Biochemist: The target is a MalK-like OB fold domain-containing protein from Atribacteria, possibly just one domain of it, and the binder is a nanobody.

The target sequence is MNFIEGVLWDTSQGKLQVGHLQLEFNTSKNGGKDHKEVILGIRPENIEVSVSPKQGFFEAQSDFIEPIGNRIIIHLVAMKLKMKAKIEKIKEINKGSKVWVKFPSDRILLFDPKNGDKIFP

The starting nanobody is QVQLQESGGGLVEAGGSLRLSCLGSGLITSFNRMGWFRQAPGKEREFVASINKSGGFTNYADSVKGRFTISRDNAKNTVYLQMSSLKPEDTAVYYCAGIEIPYGKVWGQGTQVTVSS

Folding the sequences together gives this model.
Amino acid sequence: MNFIEGVLWDTSQGKLQVGHLQLEFNTSKNGGKDHKEVILGIRPENIEVSVSPKQGFFEAQSDFIEPIGNRIIIHLVAMKLKMKAKIEKIKEINKGSKVWVKFPSDRILLFDPKNGDKIFP
Amino acid sequence: QVQLQESGGGLVEAGGSLRLSCLGSGLITSFNRMGWFRQAPGKEREFVASINKSGGFTNYADSVKGRFTISRDNAKNTVYLQMSSLKPEDTAVYYCAGIEIPYGKVWGQGTQVTVSS
């Protein structure tokens, strides 16, 4: 599982601030204006990867590709953050390739940076 | 399994300082985060501070912000809590914790800190 530190959760708007990016996360009717610091968790197999720009995707760079049978593990860098994605083999993705990444909102886990407890789902 | 051993507790006057240390029997970099918690008599154990594996992200309880500093030295396999401007309400047993997200925590045995007025 990938863990991303320093994420700010705007519970009133259902958005996550990851570096300079804002991600849509969850619709909320209620909540204060306070941003809550959280740890974002996402499994490598749940990250969506595209070879071209798409709406709702953010830019990343392939650093290293690790073949595992008919799948690959892509070591990604975005906003100085390192993460892994596990996808079906795609010939268009090589070391150093620019790729486009999405964290599907229904696959995001949130953890309390104080005590490590799962906050969401 | 990693075992955690705290040291540096004791009796100190209000306004004084103490430095707590936590040494691991195995690599503390195996935890996602290291933390300090405390428990006063008759109260639940409460969060004090935590630090991630690299030392780049720290968190503090509001009651200790500006007075306590968590740090780590991975080469010495040790986590520290520098406590300054101590108050009688800081009196507690202080526990080191290895935090394994999402599974749970590994606890030390604790060290007593007593702050006299």

Where is the site?

Structural biologist: It spans the target's strand residues Phe3, Glu37, Ile39 and Phe111, and its loop residues Glu5, Gly6 and Pro113 through Asp117. Numbering runs sequentially along each chain, without an antibody scheme. Every structure and binding effect here is computed, not measured. Each variant is built on and compared with the reference, the best design so far.

Biochemist: The binder's Asn52, in CDR2, rests against the target's Glu5. Does Asn52Lys damage binding?

Structural biologist: It does; predicted binding suffers badly, and no reliable binding mode emerges. Lysine beside glutamate sounds attractive, but the longer side chain may not fit. The starting design remains the reference.

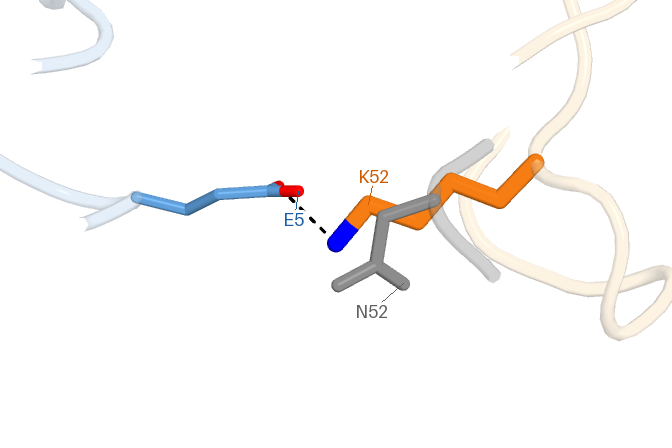
Asn52Lys beside the target's Glu5, with the old side chain in gray, the new one in orange and target residues in blue. The close-ups each come from a single predicted structure, whose polar contacts are dashed; the description keeps to bonds found in a majority of the models.

Biochemist: The binder's Lys53 in CDR2 and Tyr103 in CDR3 make no lasting contact with the target. Would Lys53Ser with Tyr103Arg bind more weakly or more strongly?

Structural biologist: More strongly, the prediction says, so this becomes the reference. Neither new residue holds a contact either, which leaves the gain unexplained, and we cannot assign it to one mutation.

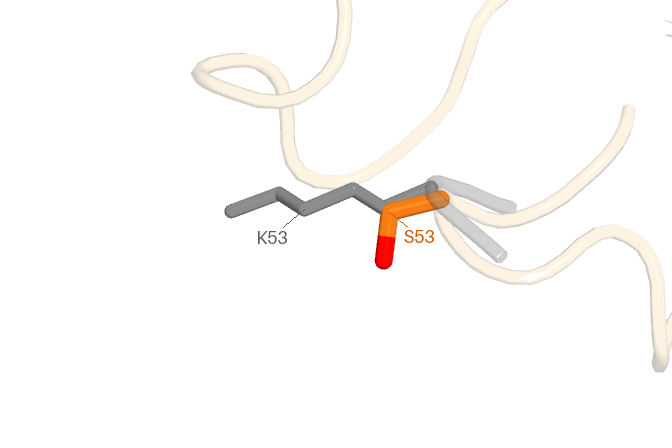
Lys53Ser, with no target residue near enough to be drawn.

Biochemist: The binder's Ser50, in CDR2, hydrogen-bonds to the backbone of the target's Pro113 and Lys114. How does Ser50Glu change predicted affinity?

Structural biologist: It falls sharply, and the complex has no dependable arrangement. Serine's short hydroxyl suits a close approach to backbone. Glutamate probably crowds that loop, and its carboxylate cannot donate a hydrogen bond to a carbonyl. We keep serine.

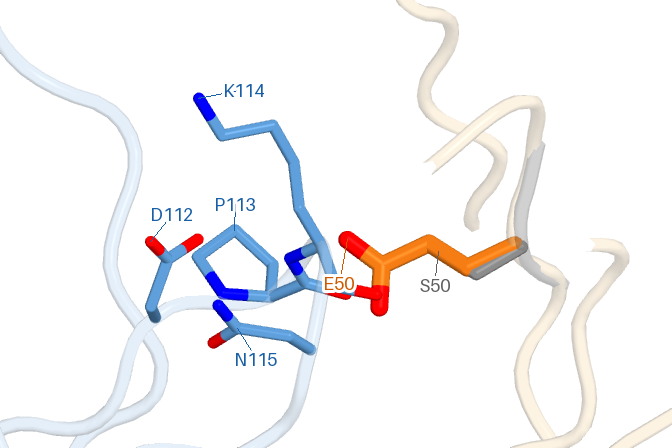
Ser50Glu laid onto the earlier design's pose, with the target's Asp112, Pro113, Lys114 and Asn115.

Biochemist: Take Ser50Asp at that same backbone contact, plus Pro102Gly in CDR3, where the proline touches the target's Phe111. Does this variant retain, exceed or fall short of the reference's binding?

Structural biologist: It falls far short in the prediction, with no trustworthy placement, and is dropped. Aspartate also lacks serine's donor, while glycine could loosen CDR3. This pair alone cannot separate the effects.

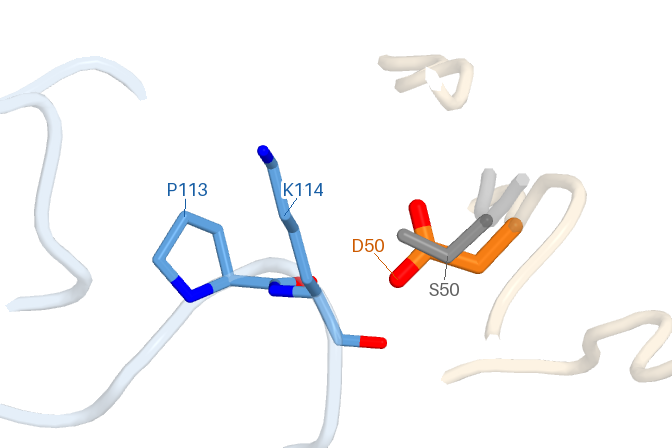
Ser50Asp near the target's Pro113 and Lys114.

Biochemist: The binder's Phe57 in CDR2 covers the target's Glu5 and Gly6, Ile99 in CDR3 touches Asn115, and Pro102 meets Phe111. Do Phe57Trp, Ile99Thr and Pro102Lys together improve affinity?

Structural biologist: No, predicted affinity drops steeply, and the nanobody finds no convincing position. A larger ring, a smaller polar side chain and a charge beside Phe111 could each disturb the fit. None is carried forward.

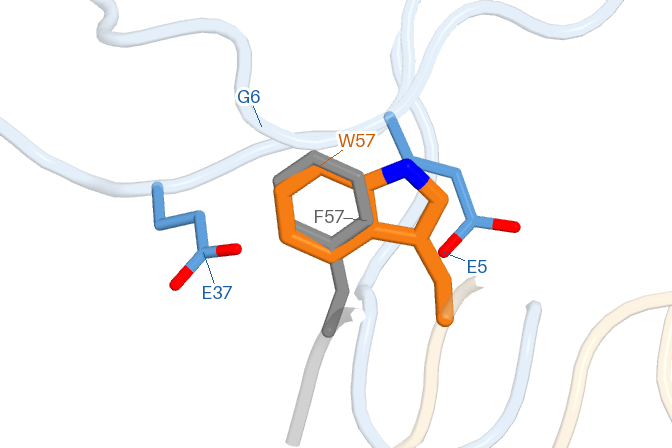
Phe57Trp with the target's Glu5, Gly6 and Glu37.

Biochemist: Return to the binder's Ser50 and its hydrogen bonds to the Pro113 and Lys114 backbone. Is Ser50Gln harmful?

Structural biologist: It is; modelled binding suffers greatly, with no settled complex. Glutamine is neutral and can donate hydrogen bonds, so charge alone cannot explain this position. I infer that space is tight. Serine stays.

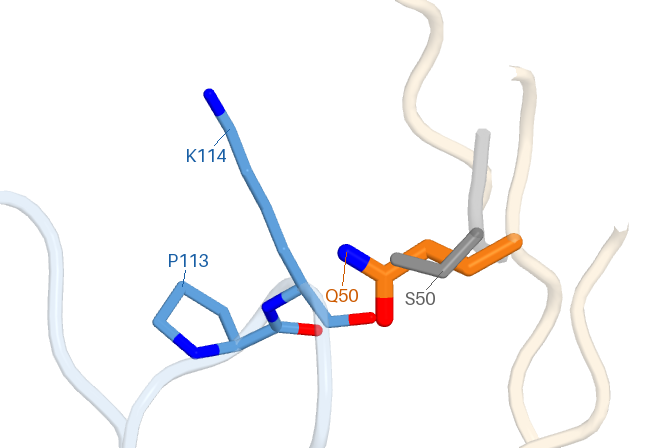
Ser50Gln beside the target's Pro113 and Lys114.

Biochemist: The binder's Asn32 in CDR1 grazes the target's Phe3 and Glu5. Ile101 in CDR3 lies against Phe3, Phe111 and Gly116, and Pro102 against Phe111. Is the Asn32Lys, Ile101Leu, Pro102Ser variant weaker or stronger?

Structural biologist: Much weaker, by prediction, so the reference stands. Yet Lys32 meets Phe3, Leu101 keeps isoleucine's partners and adds Ile39, Ser102 still touches Phe111, and the binder's Asn59 reaches Lys114. These contacts don't explain the loss, though charge or polarity beside the aromatic rings may be costly.

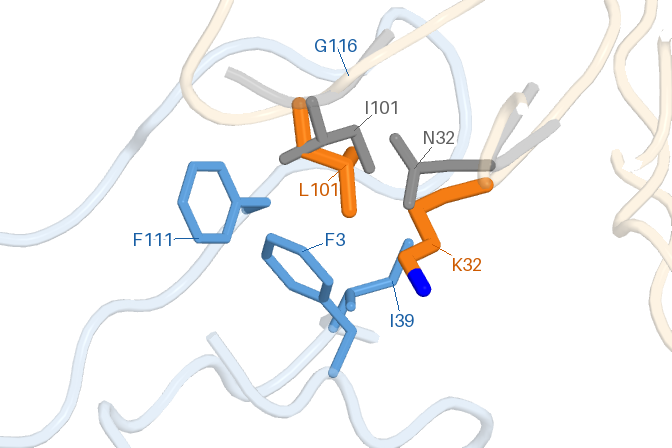
Ile101Leu and Asn32Lys with the target's Phe3, Ile39, Phe111 and Gly116.

Biochemist: In this reference, the binder's Asn52 only brushes the target's Glu5. Describe the effect of Asn52Arg.

Structural biologist: Predicted affinity falls a long way, and the docking becomes uncertain. As with lysine, a long positive side chain seems poorly accommodated despite the nearby acid. We keep asparagine.

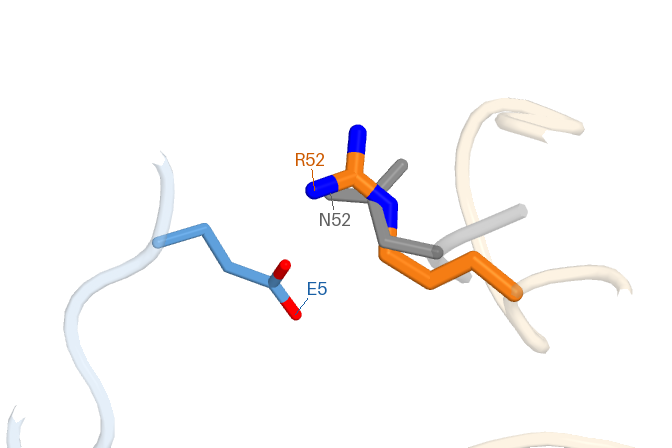
Asn52Arg next to the target's Glu5.

Biochemist: The binder's Asn59, in CDR2, hydrogen-bonds to the target's Glu37 and touches Pro113. How does Asn59His compare with the reference?

Structural biologist: It retains about the same predicted binding. Histidine preserves the hydrogen bond and lies against Glu37, Pro113 and Lys114, while the binder's Asn52 settles onto Glu5. The ring appears to be an adequate substitute, but with no clear gain it is not adopted.

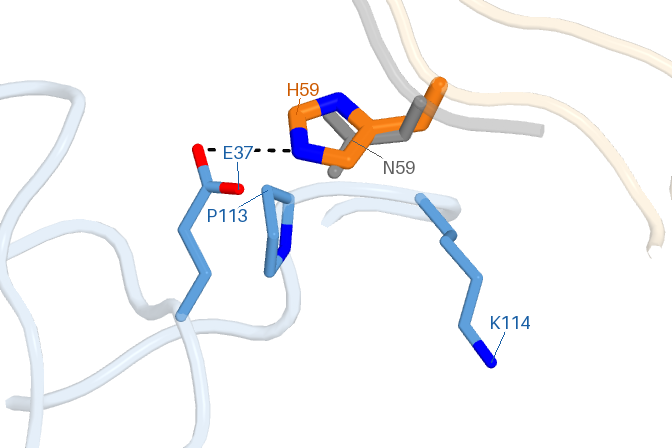
Asn59His among the target's Glu37, Pro113 and Lys114.

Biochemist: The binder's Lys105, in CDR3, touches the target's Asn115 and hydrogen-bonds to its backbone. Asn32 skims Phe3 and Glu5, and Ser50 holds the Pro113 and Lys114 backbone. Does combining Asn32Val, Ser50Arg and Lys105Val raise affinity?

Structural biologist: No, computed affinity drops heavily, with no credible binding mode, and all are discarded. Arginine at the apparently cramped position 50 is my main suspect, although neither valine is tested separately.

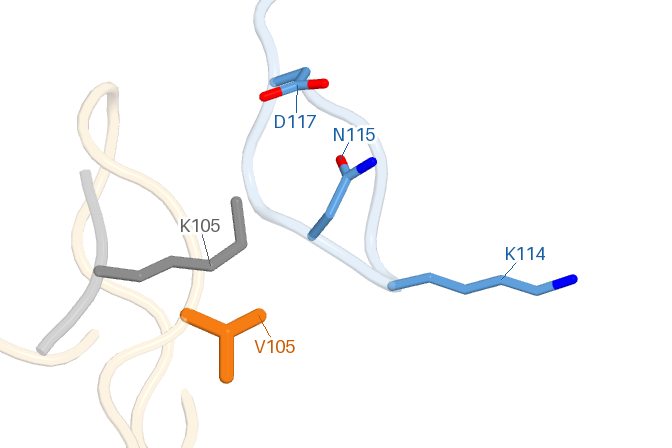
Lys105Val near the target's Lys114, Asn115 and Asp117.

Biochemist: Now take Ile101Leu alone, where the binder's isoleucine contacts the target's Phe3, Phe111 and Gly116. Does it damage binding?

Structural biologist: It doesn't; predicted binding improves, and this is the new reference. Leucine keeps those partners and also reaches Ile39. Branching farther from the backbone probably lets it fill this hydrophobic patch better. The earlier loss with Leu101 therefore likely involves Asn32Lys, Pro102Ser or the combination.

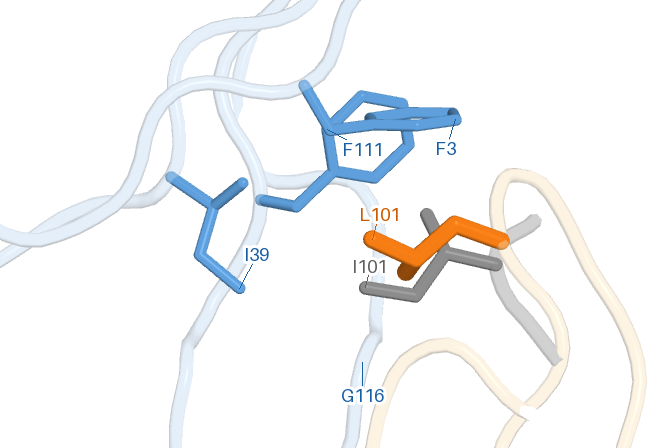
Ile101Leu against the target's Phe3, Ile39, Phe111 and Gly116.

Biochemist: The binder's Leu101 now occupies that patch, Ile99 touches the target's Asn115, and Ser50 bonds to the Pro113 backbone. Would Ser50Asp, Ile99Glu and Leu101Ser together bind more weakly or more strongly?

Structural biologist: Far more weakly, most likely; the model offers no firm placement. The variant plausibly gives up both hydrophobic cover and a backbone hydrogen bond while adding negative charge. We cannot apportion the loss, and the reference holds.

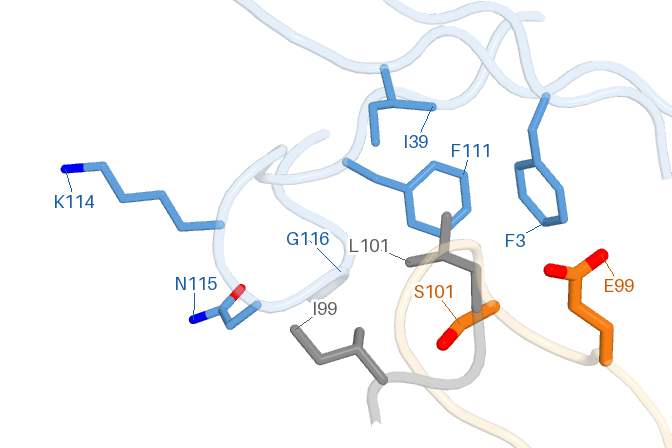
Leu101Ser and Ile99Glu with the target's Phe3, Ile39, Phe111 and Lys114 through Gly116.

Biochemist: The binder's Arg33, in CDR1, forms a salt bridge with the target's Glu5, leans on Pro113 and hydrogen-bonds to its backbone. Ser50 bonds to that backbone too, and Asn59 bonds to Glu37 while touching Pro113. What follows from Arg33Lys, Ser50Ile and Asn59Asp?

Structural biologist: Predicted affinity plunges, and no orientation is well supported. Lysine may not span arginine's partners, isoleucine has no hydroxyl, and aspartate could repel Glu37. Any of these might contribute, and none is kept.

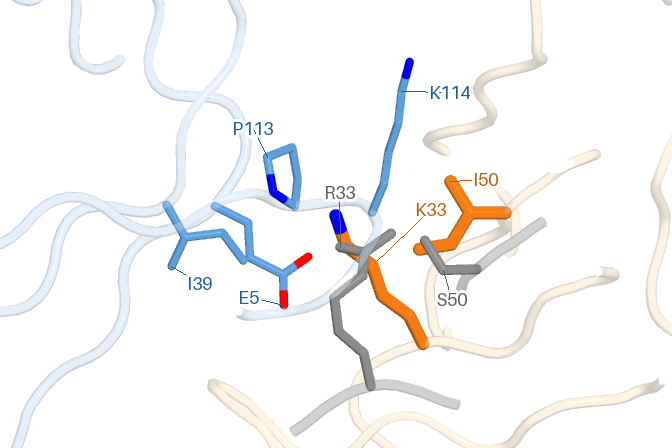
Arg33Lys and Ser50Ile with the target's Glu5, Ile39, Pro113 and Lys114.

Biochemist: The binder's Ile99 touches just the target's Asn115. Does Ile99Tyr match, exceed or fall short of the reference?

Structural biologist: It roughly matches it in predicted binding. Tyrosine lies along Lys114, Asn115 and Gly116 and hydrogen-bonds to the Lys114 backbone. There seems to be room for the ring, but the extra contact brings no clear advantage, so the reference keeps isoleucine.

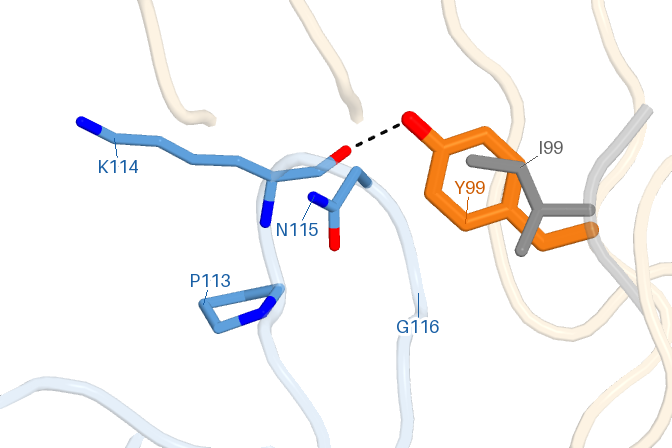
Ile99Tyr alongside the target's Pro113, Lys114, Asn115 and Gly116.

Biochemist: With the binder's Ser50 bonded to the target's Pro113 backbone and Pro102 against Phe111, does Ser50Phe plus Pro102Leu improve affinity?

Structural biologist: No, predicted affinity drops markedly, and the complex is poorly defined. Leucine could suit Phe111 chemically, but a phenyl ring at position 50 probably cannot fit. Neither mutation is isolated or retained.

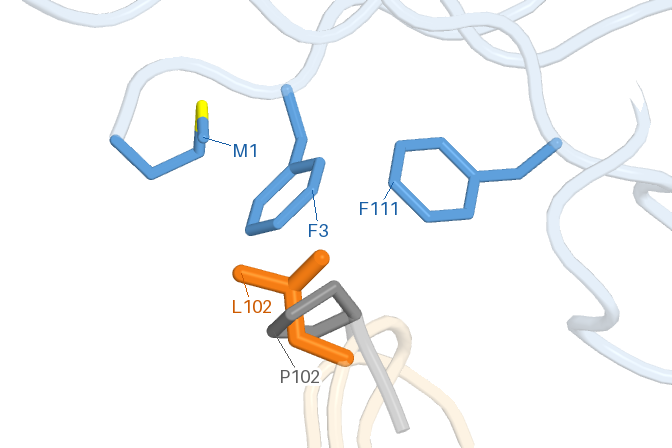
Pro102Leu with the target's Met1, Phe3 and Phe111.

Biochemist: The binder's Ser54, in CDR2, has no persistent target contact. Lys105 touches Asn115, bonds to its backbone and, in this reference, forms a salt bridge with Asp117. Do Ser54Gly and Lys105Tyr hurt binding?

Structural biologist: They do; predicted binding suffers severely, without a reliable docked structure. Tyrosine cannot supply lysine's charge, and glycine may make CDR2 more flexible, so either could matter. The reference is unchanged.

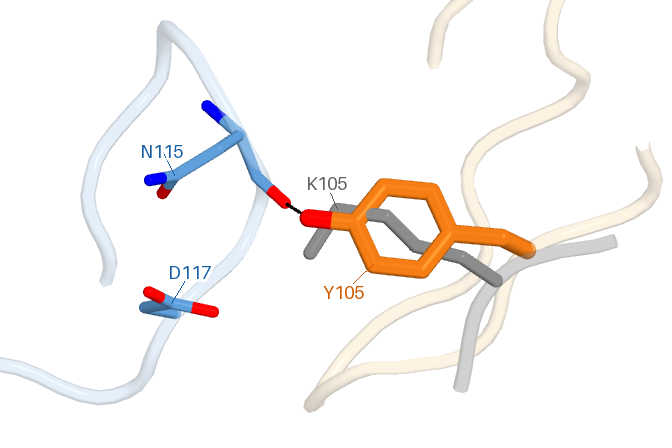
Lys105Tyr near the target's Asn115 and Asp117.

Biochemist: The binder's Asn32 lightly touches the target's Phe3 and Glu5, Asn59 contacts Glu37 and Pro113, and Pro102 meets Phe111. Is the Asn32Asp, Asn59Ala, Pro102Gly variant weaker or stronger?

Structural biologist: Probably neither; the predictions are roughly equal, and we keep the reference. Asp32 rests on Phe3, Ala59 touches Lys114 with no bond to Glu37, and Gly102 makes a backbone-to-backbone hydrogen bond with Gly116. The binder's Arg33 gains Ile39, while Ile99 loses Asn115. Gains may offset losses. Since Gly102 is tolerated here, Ser50Asp looks the likelier cause when those mutations are paired.

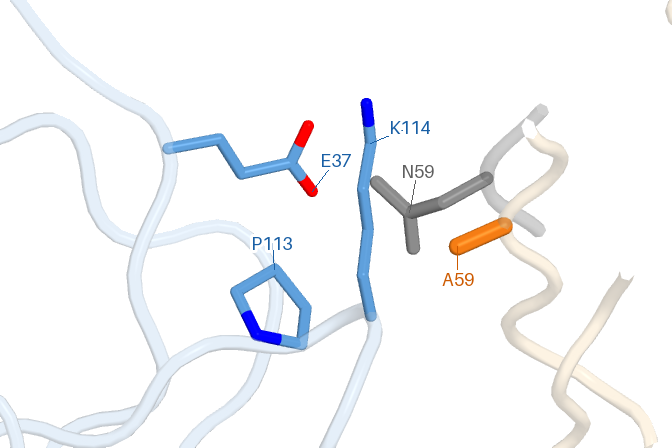
Asn59Ala with the target's Glu37, Pro113 and Lys114.

Biochemist: The binder's Phe57 covers the target's Glu5 and Gly6, Ile99 touches Asn115, and Arg103 has no stable partner. How does affinity change with Phe57Leu, Ile99Tyr and Arg103Lys?

Structural biologist: Predicted affinity rises, making this the reference. Leu57 touches only Glu5, Tyr99 again lines Lys114 through Gly116 and bonds to the Lys114 backbone, and Lys103 has no steady partner. The binder's Arg33 adds Ile39, Ser50 regains the Lys114 backbone, and Asn59 reaches Lys114, while Lys105 loses its salt bridge to Asp117. The combination may seat the nanobody better on that loop. Ile99Tyr alone makes little difference, so no single mutation earns the credit.

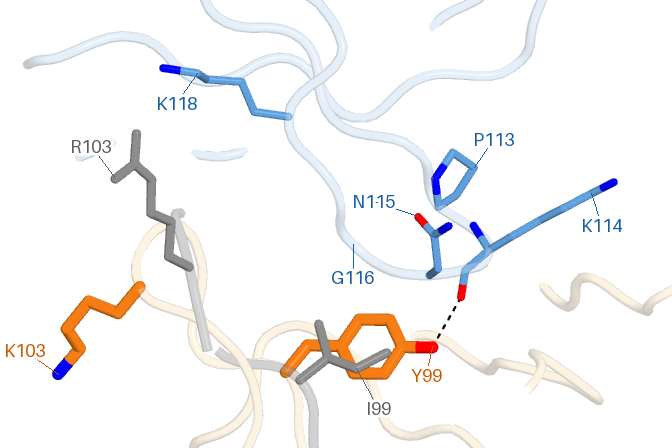
Ile99Tyr and Arg103Lys with the target's Pro113 through Gly116 and Lys118.

Biochemist: Which design is best overall?

Structural biologist: That one, carrying Lys53Ser, Phe57Leu, Ile99Tyr, Ile101Leu and Tyr103Lys relative to the start. It is predicted to bind far better than the starting nanobody, though confidence in its interface is only moderate.

Its sequence is QVQLQESGGGLVEAGGSLRLSCLGSGLITSFNRMGWFRQAPGKEREFVASINSSGGLTNYADSVKGRFTISRDNAKNTVYLQMSSLKPEDTAVYYCAGYELPKGKVWGQGTQVTVSS

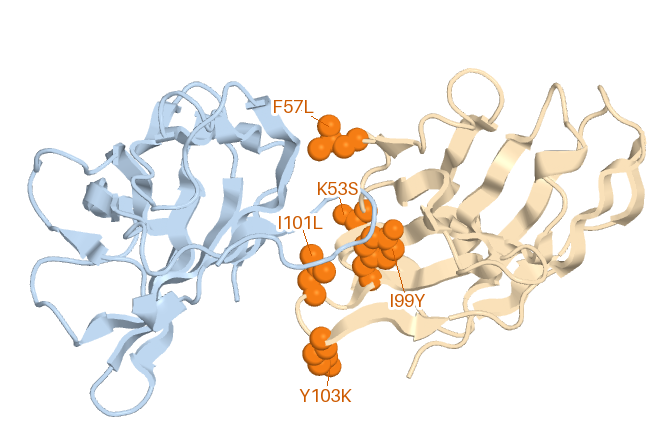
The whole final complex, with the target in pale blue, the binder in pale orange and side chains that differ from the start as orange spheres.

Biochemist: So what does this target want from a binder?

Structural biologist: The predictions favor hydrogen bonds to the backbone of its Pro113 to Asn115 loop, supplied by the binder's Arg33, Ser50, Tyr99 and Lys105. Arg33 also pairs with Glu5, and the framework's Phe37 and Phe47 support the loop at Asn115 and Lys114. Next to it, they favor leucine at binder position 101, covering the target's Phe3, Ile39, Phe111 and Gly116.

Position 50 appears to need a small hydroxyl side chain, since every variant replacing serine fares far worse. Position 59 accepts asparagine or histidine, and 99 accepts isoleucine or tyrosine. The bond to Glu37 and the salt bridge to Asp117 each seem dispensable in some combinations.

The predictions argue against bulk or charge at 50 and long positive side chains at 52. They also suggest caution in replacing Arg33 or Lys105, or making 101 polar, although those changes appear only alongside other mutations.